The target is an acyl carrier protein from a bacterium of candidate division NC10. The binding site is a largely helical surface where hydrophobic side chains lie beside acidic ones, and the binder is a nanobody.

Target sequence: MQAMKEQYSPMADGGTSYETILKDIFARLEPHAKSGRELSESTDLNRDLNLDSLAVMELMFELEDRFNISVPMNLLPEVSTIGDLAKLVQRIEARRR

Starting nanobody: QVQLVESGGGSVQAGGSLRLSCAASGQTSSISVAGWFRQAPGKEREGVAALNWSSGRTLYADSVKGRFTVSLDNAKNTVYLQMNSLKPEDTALYYCAALAGGAISKNWKGNETYWGQGTQVTVSA

All structures and outcomes here are computed predictions, with no experimental check. Residues are numbered sequentially along each chain, not by an antibody scheme.

At the start, the binder's CDR2 loop covers target M57, F61 and M73, while CDR3 reaches target H32, D52, L54 and E58. Every mutation is in the binder, and each variant is compared with the working design, the best one so far.

## Variant 1

Q: Which way does affinity shift with L to Y at position 59, A to L at 103 and K to G at 109?

A: Sharply downward, by prediction. No reliable complex emerges. In CDR2, L59 lies against target M57, F61 and M73, whereas the two CDR3 residues make little contact. That makes position 59 the main suspect, though the mutations are not separated here.

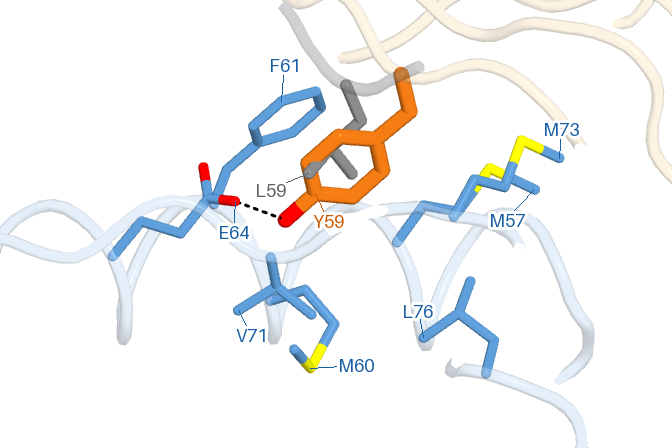
L to Y at position 59 near target M57, F61 and M73, with the old side chain gray, the new one orange and target residues blue. These views use one predicted model apiece and draw its polar contacts as dashes; some don't hold up in repeat predictions, and the text doesn't count them.

## Variant 2

Q: Does L to Y at position 59, alone, disrupt association?

A: Yes, predicted association weakens. Again the pose is uncertain. Tyrosine's rigid ring and polar hydroxyl probably fit poorly where leucine meets the target's methionines.

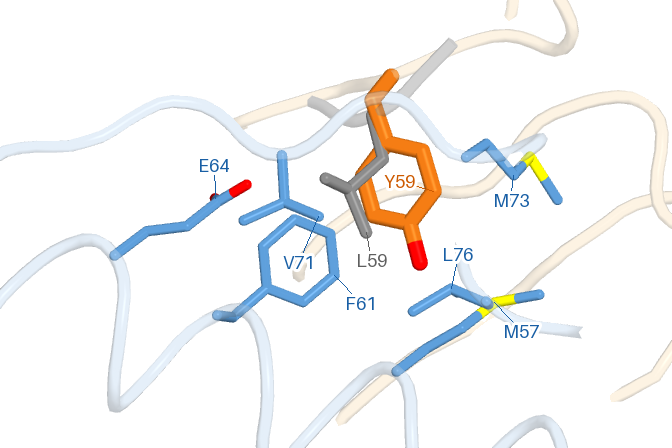
L to Y at position 59, beside target M57, F61 and M73.

## Variant 3

Q: Which binds more tightly, the working design or a variant with S to I at position 32 and I to V at 104?

A: The working design, as modelled. In CDR1, I32 touches target E58 but cannot keep serine's hydrogen bond. In CDR3, V104 loses isoleucine's hold on target H32, L51, A55 and E58. The binder shifts, bringing its W108 against target E58. Either loss could be responsible.

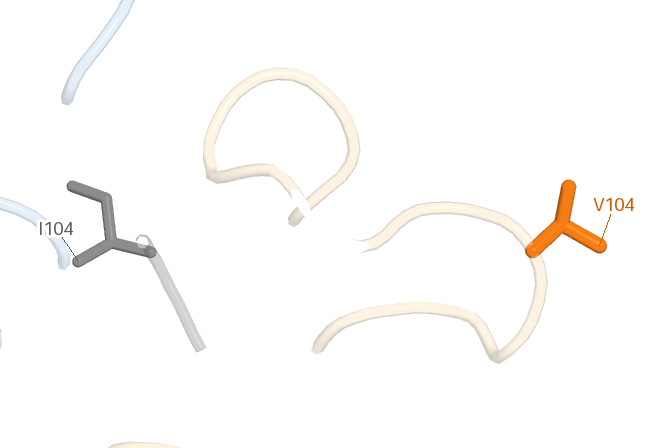
I to V at position 104, with the old binder laid onto the new pose and no target residue near enough to draw.

## Variant 4

Q: Do S to V at position 32, R to T at 57 and L to P at 59 strengthen binding?

A: No, predicted binding is far weaker. No dependable pose remains. Threonine cannot reproduce R57's salt bridges to target E64 and D65, valine lacks serine's hydroxyl, and proline may distort the CDR2 strand.

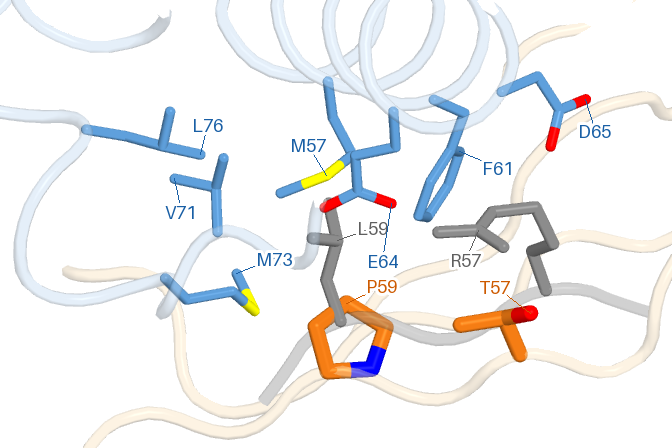
L to P at position 59 and R to T at 57, near target F61, E64 and D65.

## Variant 5

Q: Which way does affinity move with R to Q at position 57, G to D at 102 and A to L at 103?

A: Neither way; predicted affinity barely changes. Q57 gives up the salt bridges but stays against target F61 and hydrogen-bonds to its backbone. D102 and L103 make no lasting contact, I104 loses some grip, and binder L59 gains target M60. The salt bridges therefore seem replaceable, but the working design stays.

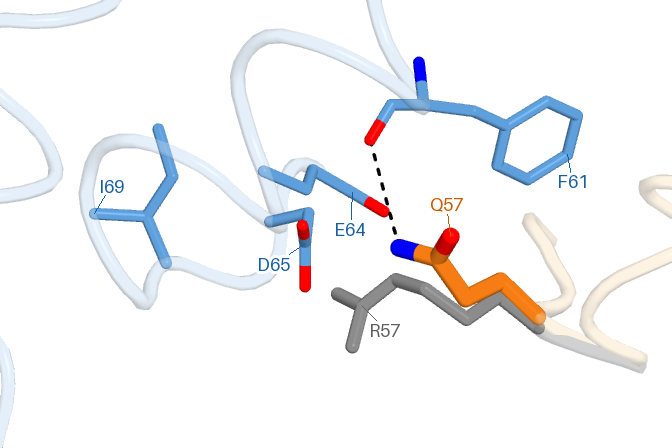
R to Q at position 57, beside target F61, E64 and D65.

## Variant 6

Q: Does L to F at position 59 disrupt association?

A: Yes, modelled association suffers. The ring reaches target M60, E64 and L76 but leaves M57. Binder Y60 and D62 also lose their backbone hydrogen bonds to target M73 and N74, suggesting that the bulkier ring pries the neighbouring backbones apart.

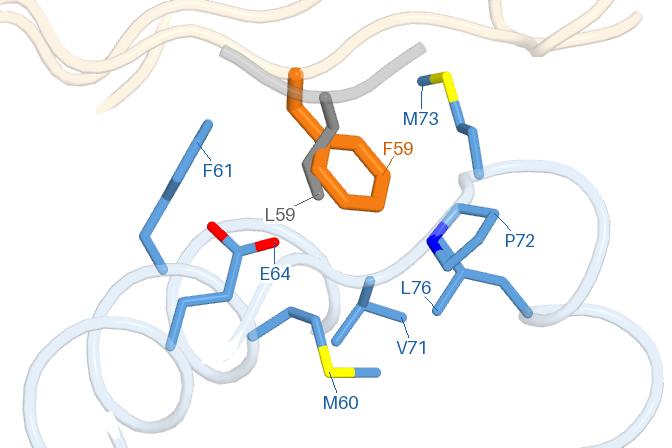
L to F at position 59, among target M60, F61, M73 and L76.

## Variant 7

Q: Is binding tighter in the working design or with T to V at position 58 and T to K at 113?

A: The prediction favors the working design. The variant has no trustworthy pose. T58 in CDR2 only grazes the target, but T113 in CDR3 hydrogen-bonds to target D52 and touches L54. Lysine may be too long there despite its complementary charge, though it is not tested alone.

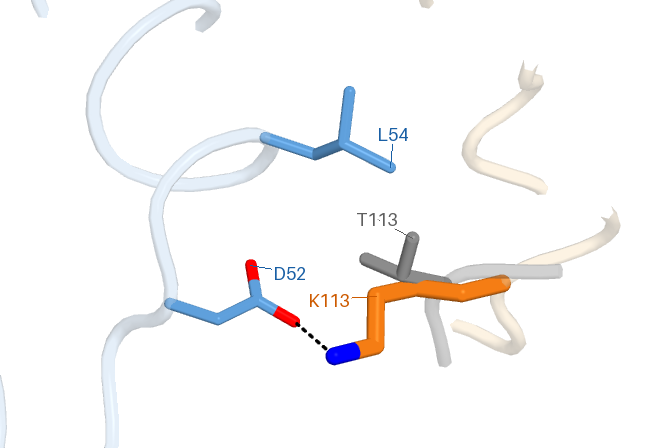
T to K at position 113, near target D52 and L54.

## Variant 8

Q: Does T to S at position 113 strengthen binding?

A: Yes, predicted binding strengthens, and this becomes the working design. Serine keeps the hydrogen bond to target D52 but leaves L54, which binder A97 now touches. I104 loses target L51. Shedding a methyl group may let CDR3 settle more comfortably.

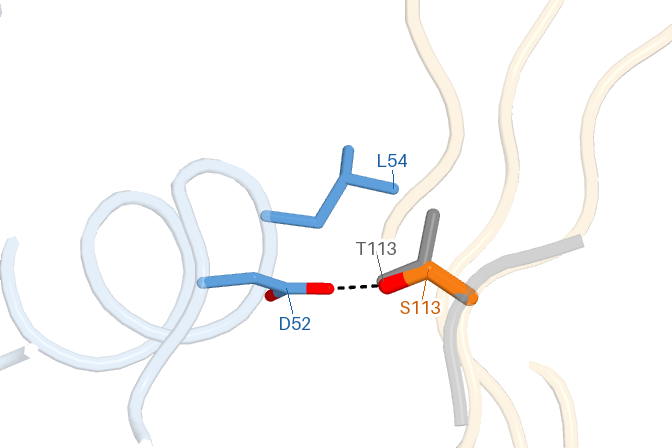
T to S at position 113, near target D52 and L54.

## Variant 9

Q: Where does L to F at position 99 take affinity?

A: Downward, in the prediction. L99 in CDR3 rests on target L54, A55 and E58, and phenylalanine keeps only L54 and A55. A flat ring seems to match this helix surface less well.

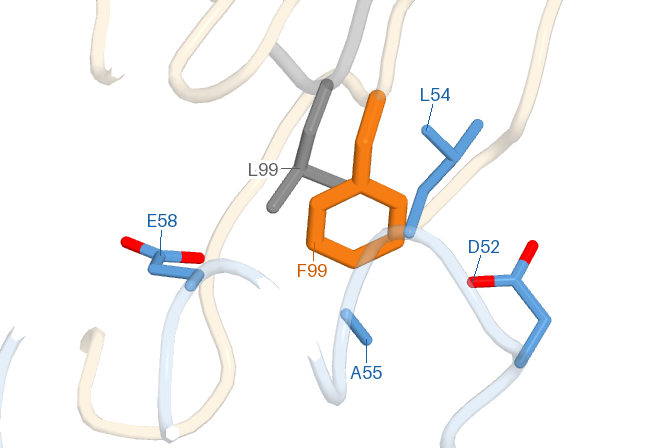
L to F at position 99, beside target L54, A55 and E58.

## Variant 10

Q: Do L to W at position 59, A to K at 103 and I to D at 104 disrupt association?

A: Yes, severely, by prediction. The binder finds no convincing placement. Tryptophan is bulkier than the rings already tried at 59, and aspartate puts negative charge where I104 meets target A55 and acidic E58. Both are plausible causes, while A103 has little contact to lose.

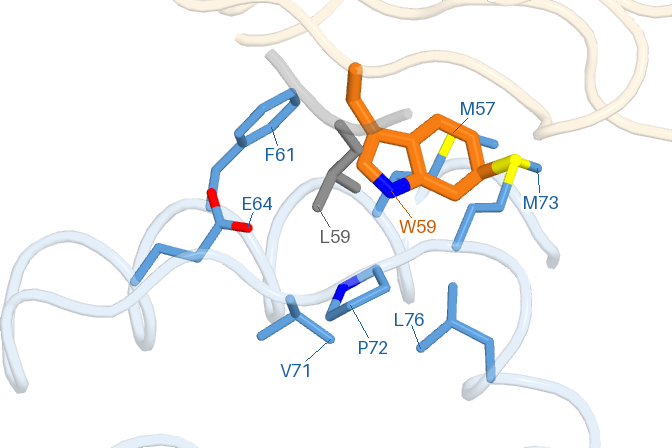
L to W at position 59, near target M57, F61 and M73.

## Variant 11

Q: Which binds more tightly, the working design or a variant with L to F at position 51 and L to M at 59?

A: The variant is predicted to bind far more tightly and becomes the working design. M59 keeps target M57, F61 and M73 and trades V71 for M60. Binder A50 gains target M57, and I104 regains target L51. Flexible methionine plausibly moulds to this hydrophobic patch. Position 51 in CDR2 only brushes target F61 either way, but may help indirectly.

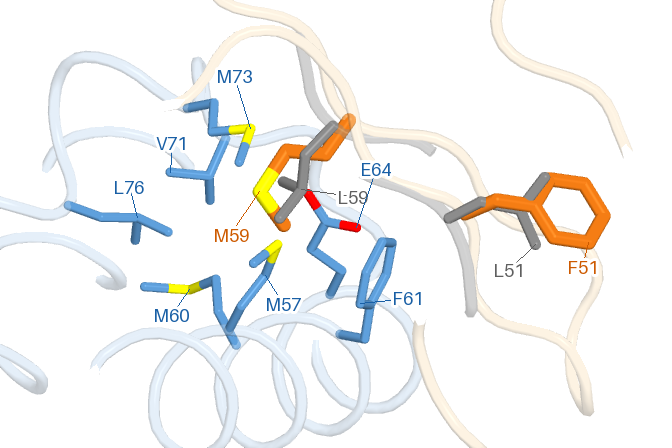
L to M at position 59 and L to F at 51, with target M57, M60, F61 and M73.

## Variant 12

Q: Does L to G at position 99 strengthen binding?

A: No, computed binding is much weaker. Leucine's packing on target L54 and E58 shrinks to a faint touch of L54. Binder I104 moves its backbone hydrogen bond from target E58 to E62, and W108 reaches target A55. Glycine probably leaves a gap and loosens CDR3.

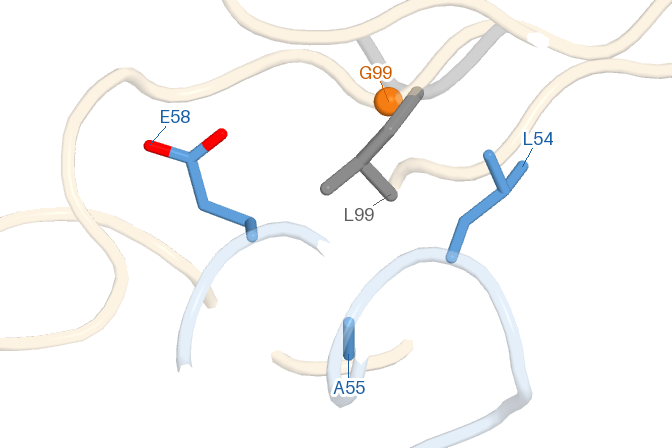
L to G at position 99, beside target L54, A55 and E58.

## Variant 13

Q: How does affinity respond to F to M at position 51, M to D at 59 and S to A at 113?

A: Predicted affinity falls steeply. No pose is credible. Aspartate brings charge to the patch around target M57 and F61, and alanine cannot hydrogen-bond to target D52. Either could outweigh the change at the peripheral position 51.

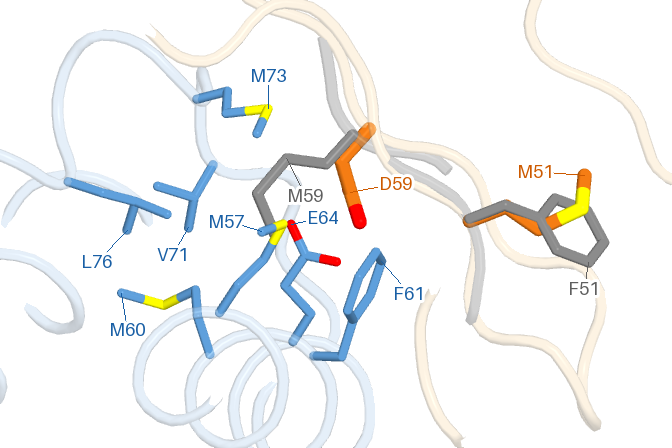
M to D at position 59 and F to M at 51, laid onto the earlier design's pose near target M57, F61 and M73.

## Variant 14

Q: Do M to Y at position 59, S to T at 105 and W to S at 108 disrupt association?

A: Yes, predicted association is badly disrupted. The pose becomes unreliable. In the working design's CDR3, S105 touches target R28, while W108 hydrogen-bonds to target H32 and lies on L51. Those contacts may matter, but tyrosine at 59 already hurts by itself in variant 2.

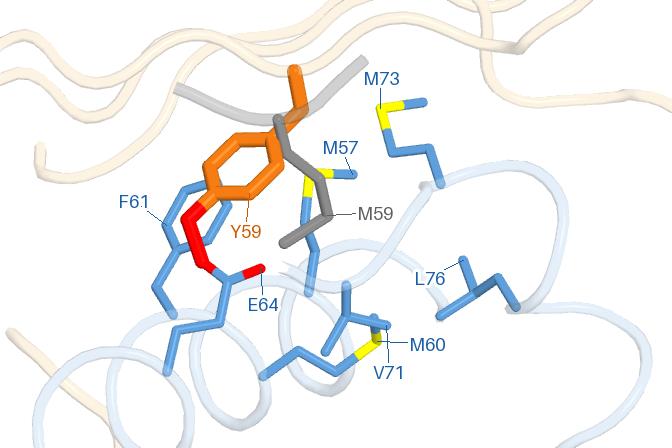
M to Y at position 59, near target M57, M60, F61 and M73.

## Variant 15

Q: Is binding tighter in the working design or with S to I at position 113?

A: The working design leads by far in predicted affinity. Isoleucine touches target D52 and L54 but forfeits the hydrogen bond. Farther away, binder A50 and M59 lose target M57, and F37 loses target M73. A greasy group against aspartate appears to unsettle the wider interface.

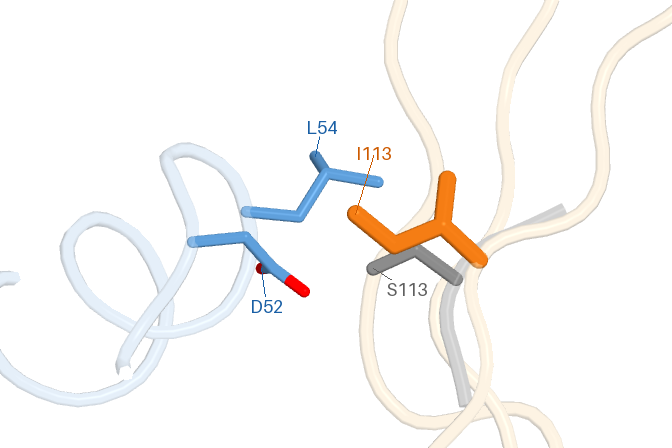
S to I at position 113, beside target D52 and L54.

## Variant 16

Q: Do M to Y at position 59 and W to A at 108 strengthen binding?

A: No, binding is expected to be far weaker. The complex has no well-defined arrangement. Alanine removes the ring that meets target H32 and L51, but with tyrosine again at 59, this says little about position 108 itself.

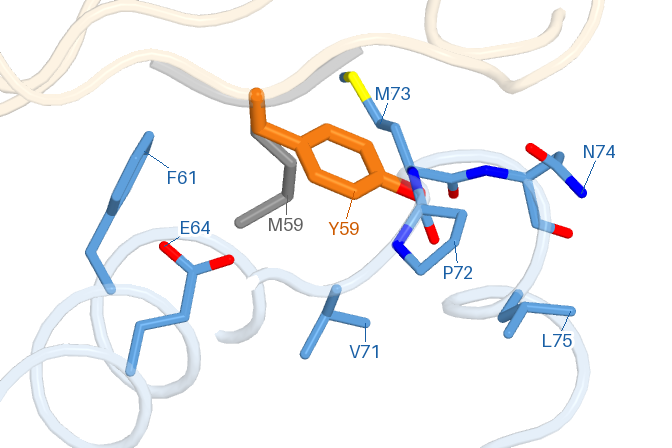
M to Y at position 59, laid onto the earlier design's pose near target F61, V71 and M73.

## Variant 17

Q: Which way does affinity shift with F to Y at position 51, N to S at 107 and W to P at 108?

A: Upward, by prediction, making this the working design. P108 rests on target P31 instead of H32 and L51, while Y51 and S107 barely meet the target. The backbone at I104 and S105 gains hydrogen bonds to target E62, and L99 gains target A55, though S32 loses its bond to target E58. Proline may shape CDR3 favorably, but no mutation is isolated.

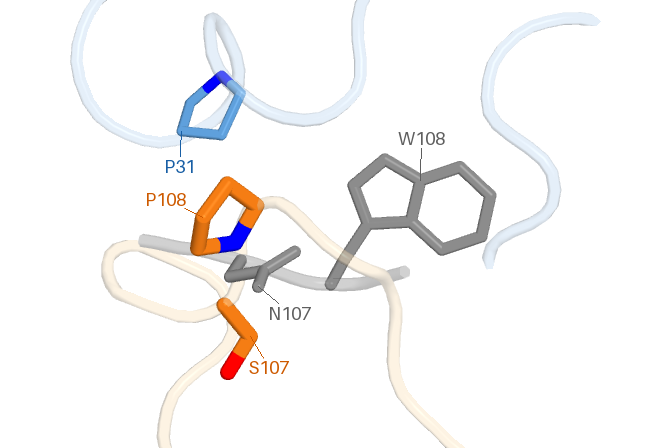
W to P at position 108 and N to S at 107, near target P31, with the old binder laid onto the new pose.

## Variant 18

Q: Do T to F at position 58 and A to G at 97 disrupt association?

A: No, predicted association is about the same, and the working design stays. Position 58 still only skims target F61. G97 in CDR3 nearly loses target L54, and binder M59 leaves target M57. The contacts do not explain why these losses are tolerated.

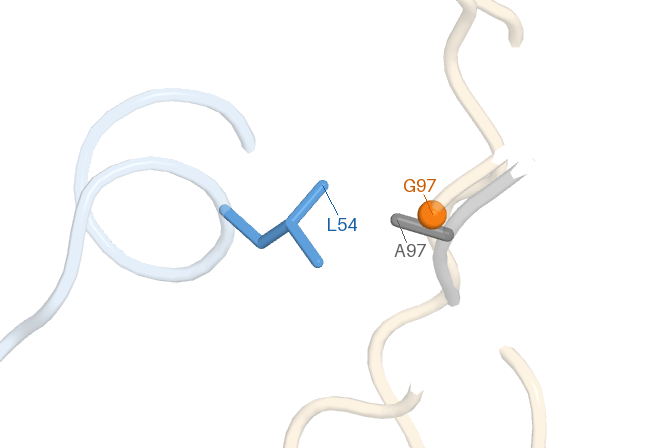
A to G at position 97, beside target L54.

## Variant 19

Q: Which binds more tightly, the working design or a variant with M to Q at position 59, S to V at 105 and N to L at 111?

A: The working design, by a wide predicted margin. Polar Q59 hydrogen-bonds to target E64 but abandons M57 and M60. V105 touches target E62 without serine's hydrogen bonds, and I104 loses its bond there too. Position 111 remains marginal, so the changes at 59 and 105 are the likelier causes.

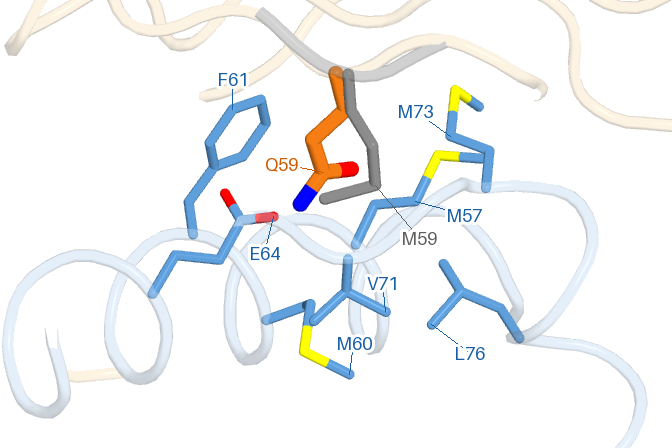
M to Q at position 59, among target M57, M60, F61 and E64.

## What the target wants

The best design is variant 17, predicted to bind far better than the start, with a confidently modelled interface. It carries L to Y at position 51, L to M at 59, N to S at 107, W to P at 108 and T to S at 113.

Final nanobody: QVQLVESGGGSVQAGGSLRLSCAASGQTSSISVAGWFRQAPGKEREGVAAYNWSSGRTMYADSVKGRFTVSLDNAKNTVYLQMNSLKPEDTALYYCAALAGGAISKSPKGNESYWGQGTQVTVSA

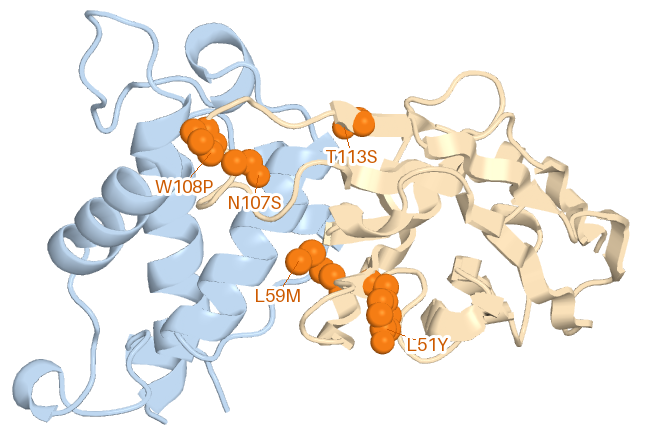
The final complex, with the target pale blue, the binder pale orange and side chains that differ from the start as orange spheres.

The predictions favor a flexible hydrophobic side chain at binder position 59, with methionine covering target M57, M60, F61 and M73. Binder V33, F37, A50 and R57 surround this patch, and Y60 and D62 form backbone hydrogen bonds with target M73 and N74. Aromatic rings at 59 fare poorly, as do the combinations that put proline, aspartate or glutamine there.

In CDR3, the predictions favor leucine at 99 against target L54, A55 and E58, and a small hydroxyl-bearing residue at 113, preferably serine, for target D52. The best design also keeps I104 against target H32, A55 and E58, S105 bonded to target E62, and P108 on target P31, although none of these is tested alone. They argue against a ring or a gap at 99, a bulky hydrophobe at 113, and extra side-chain contacts gained at the cost of the hydrogen bonds to target D52, M73 and N74.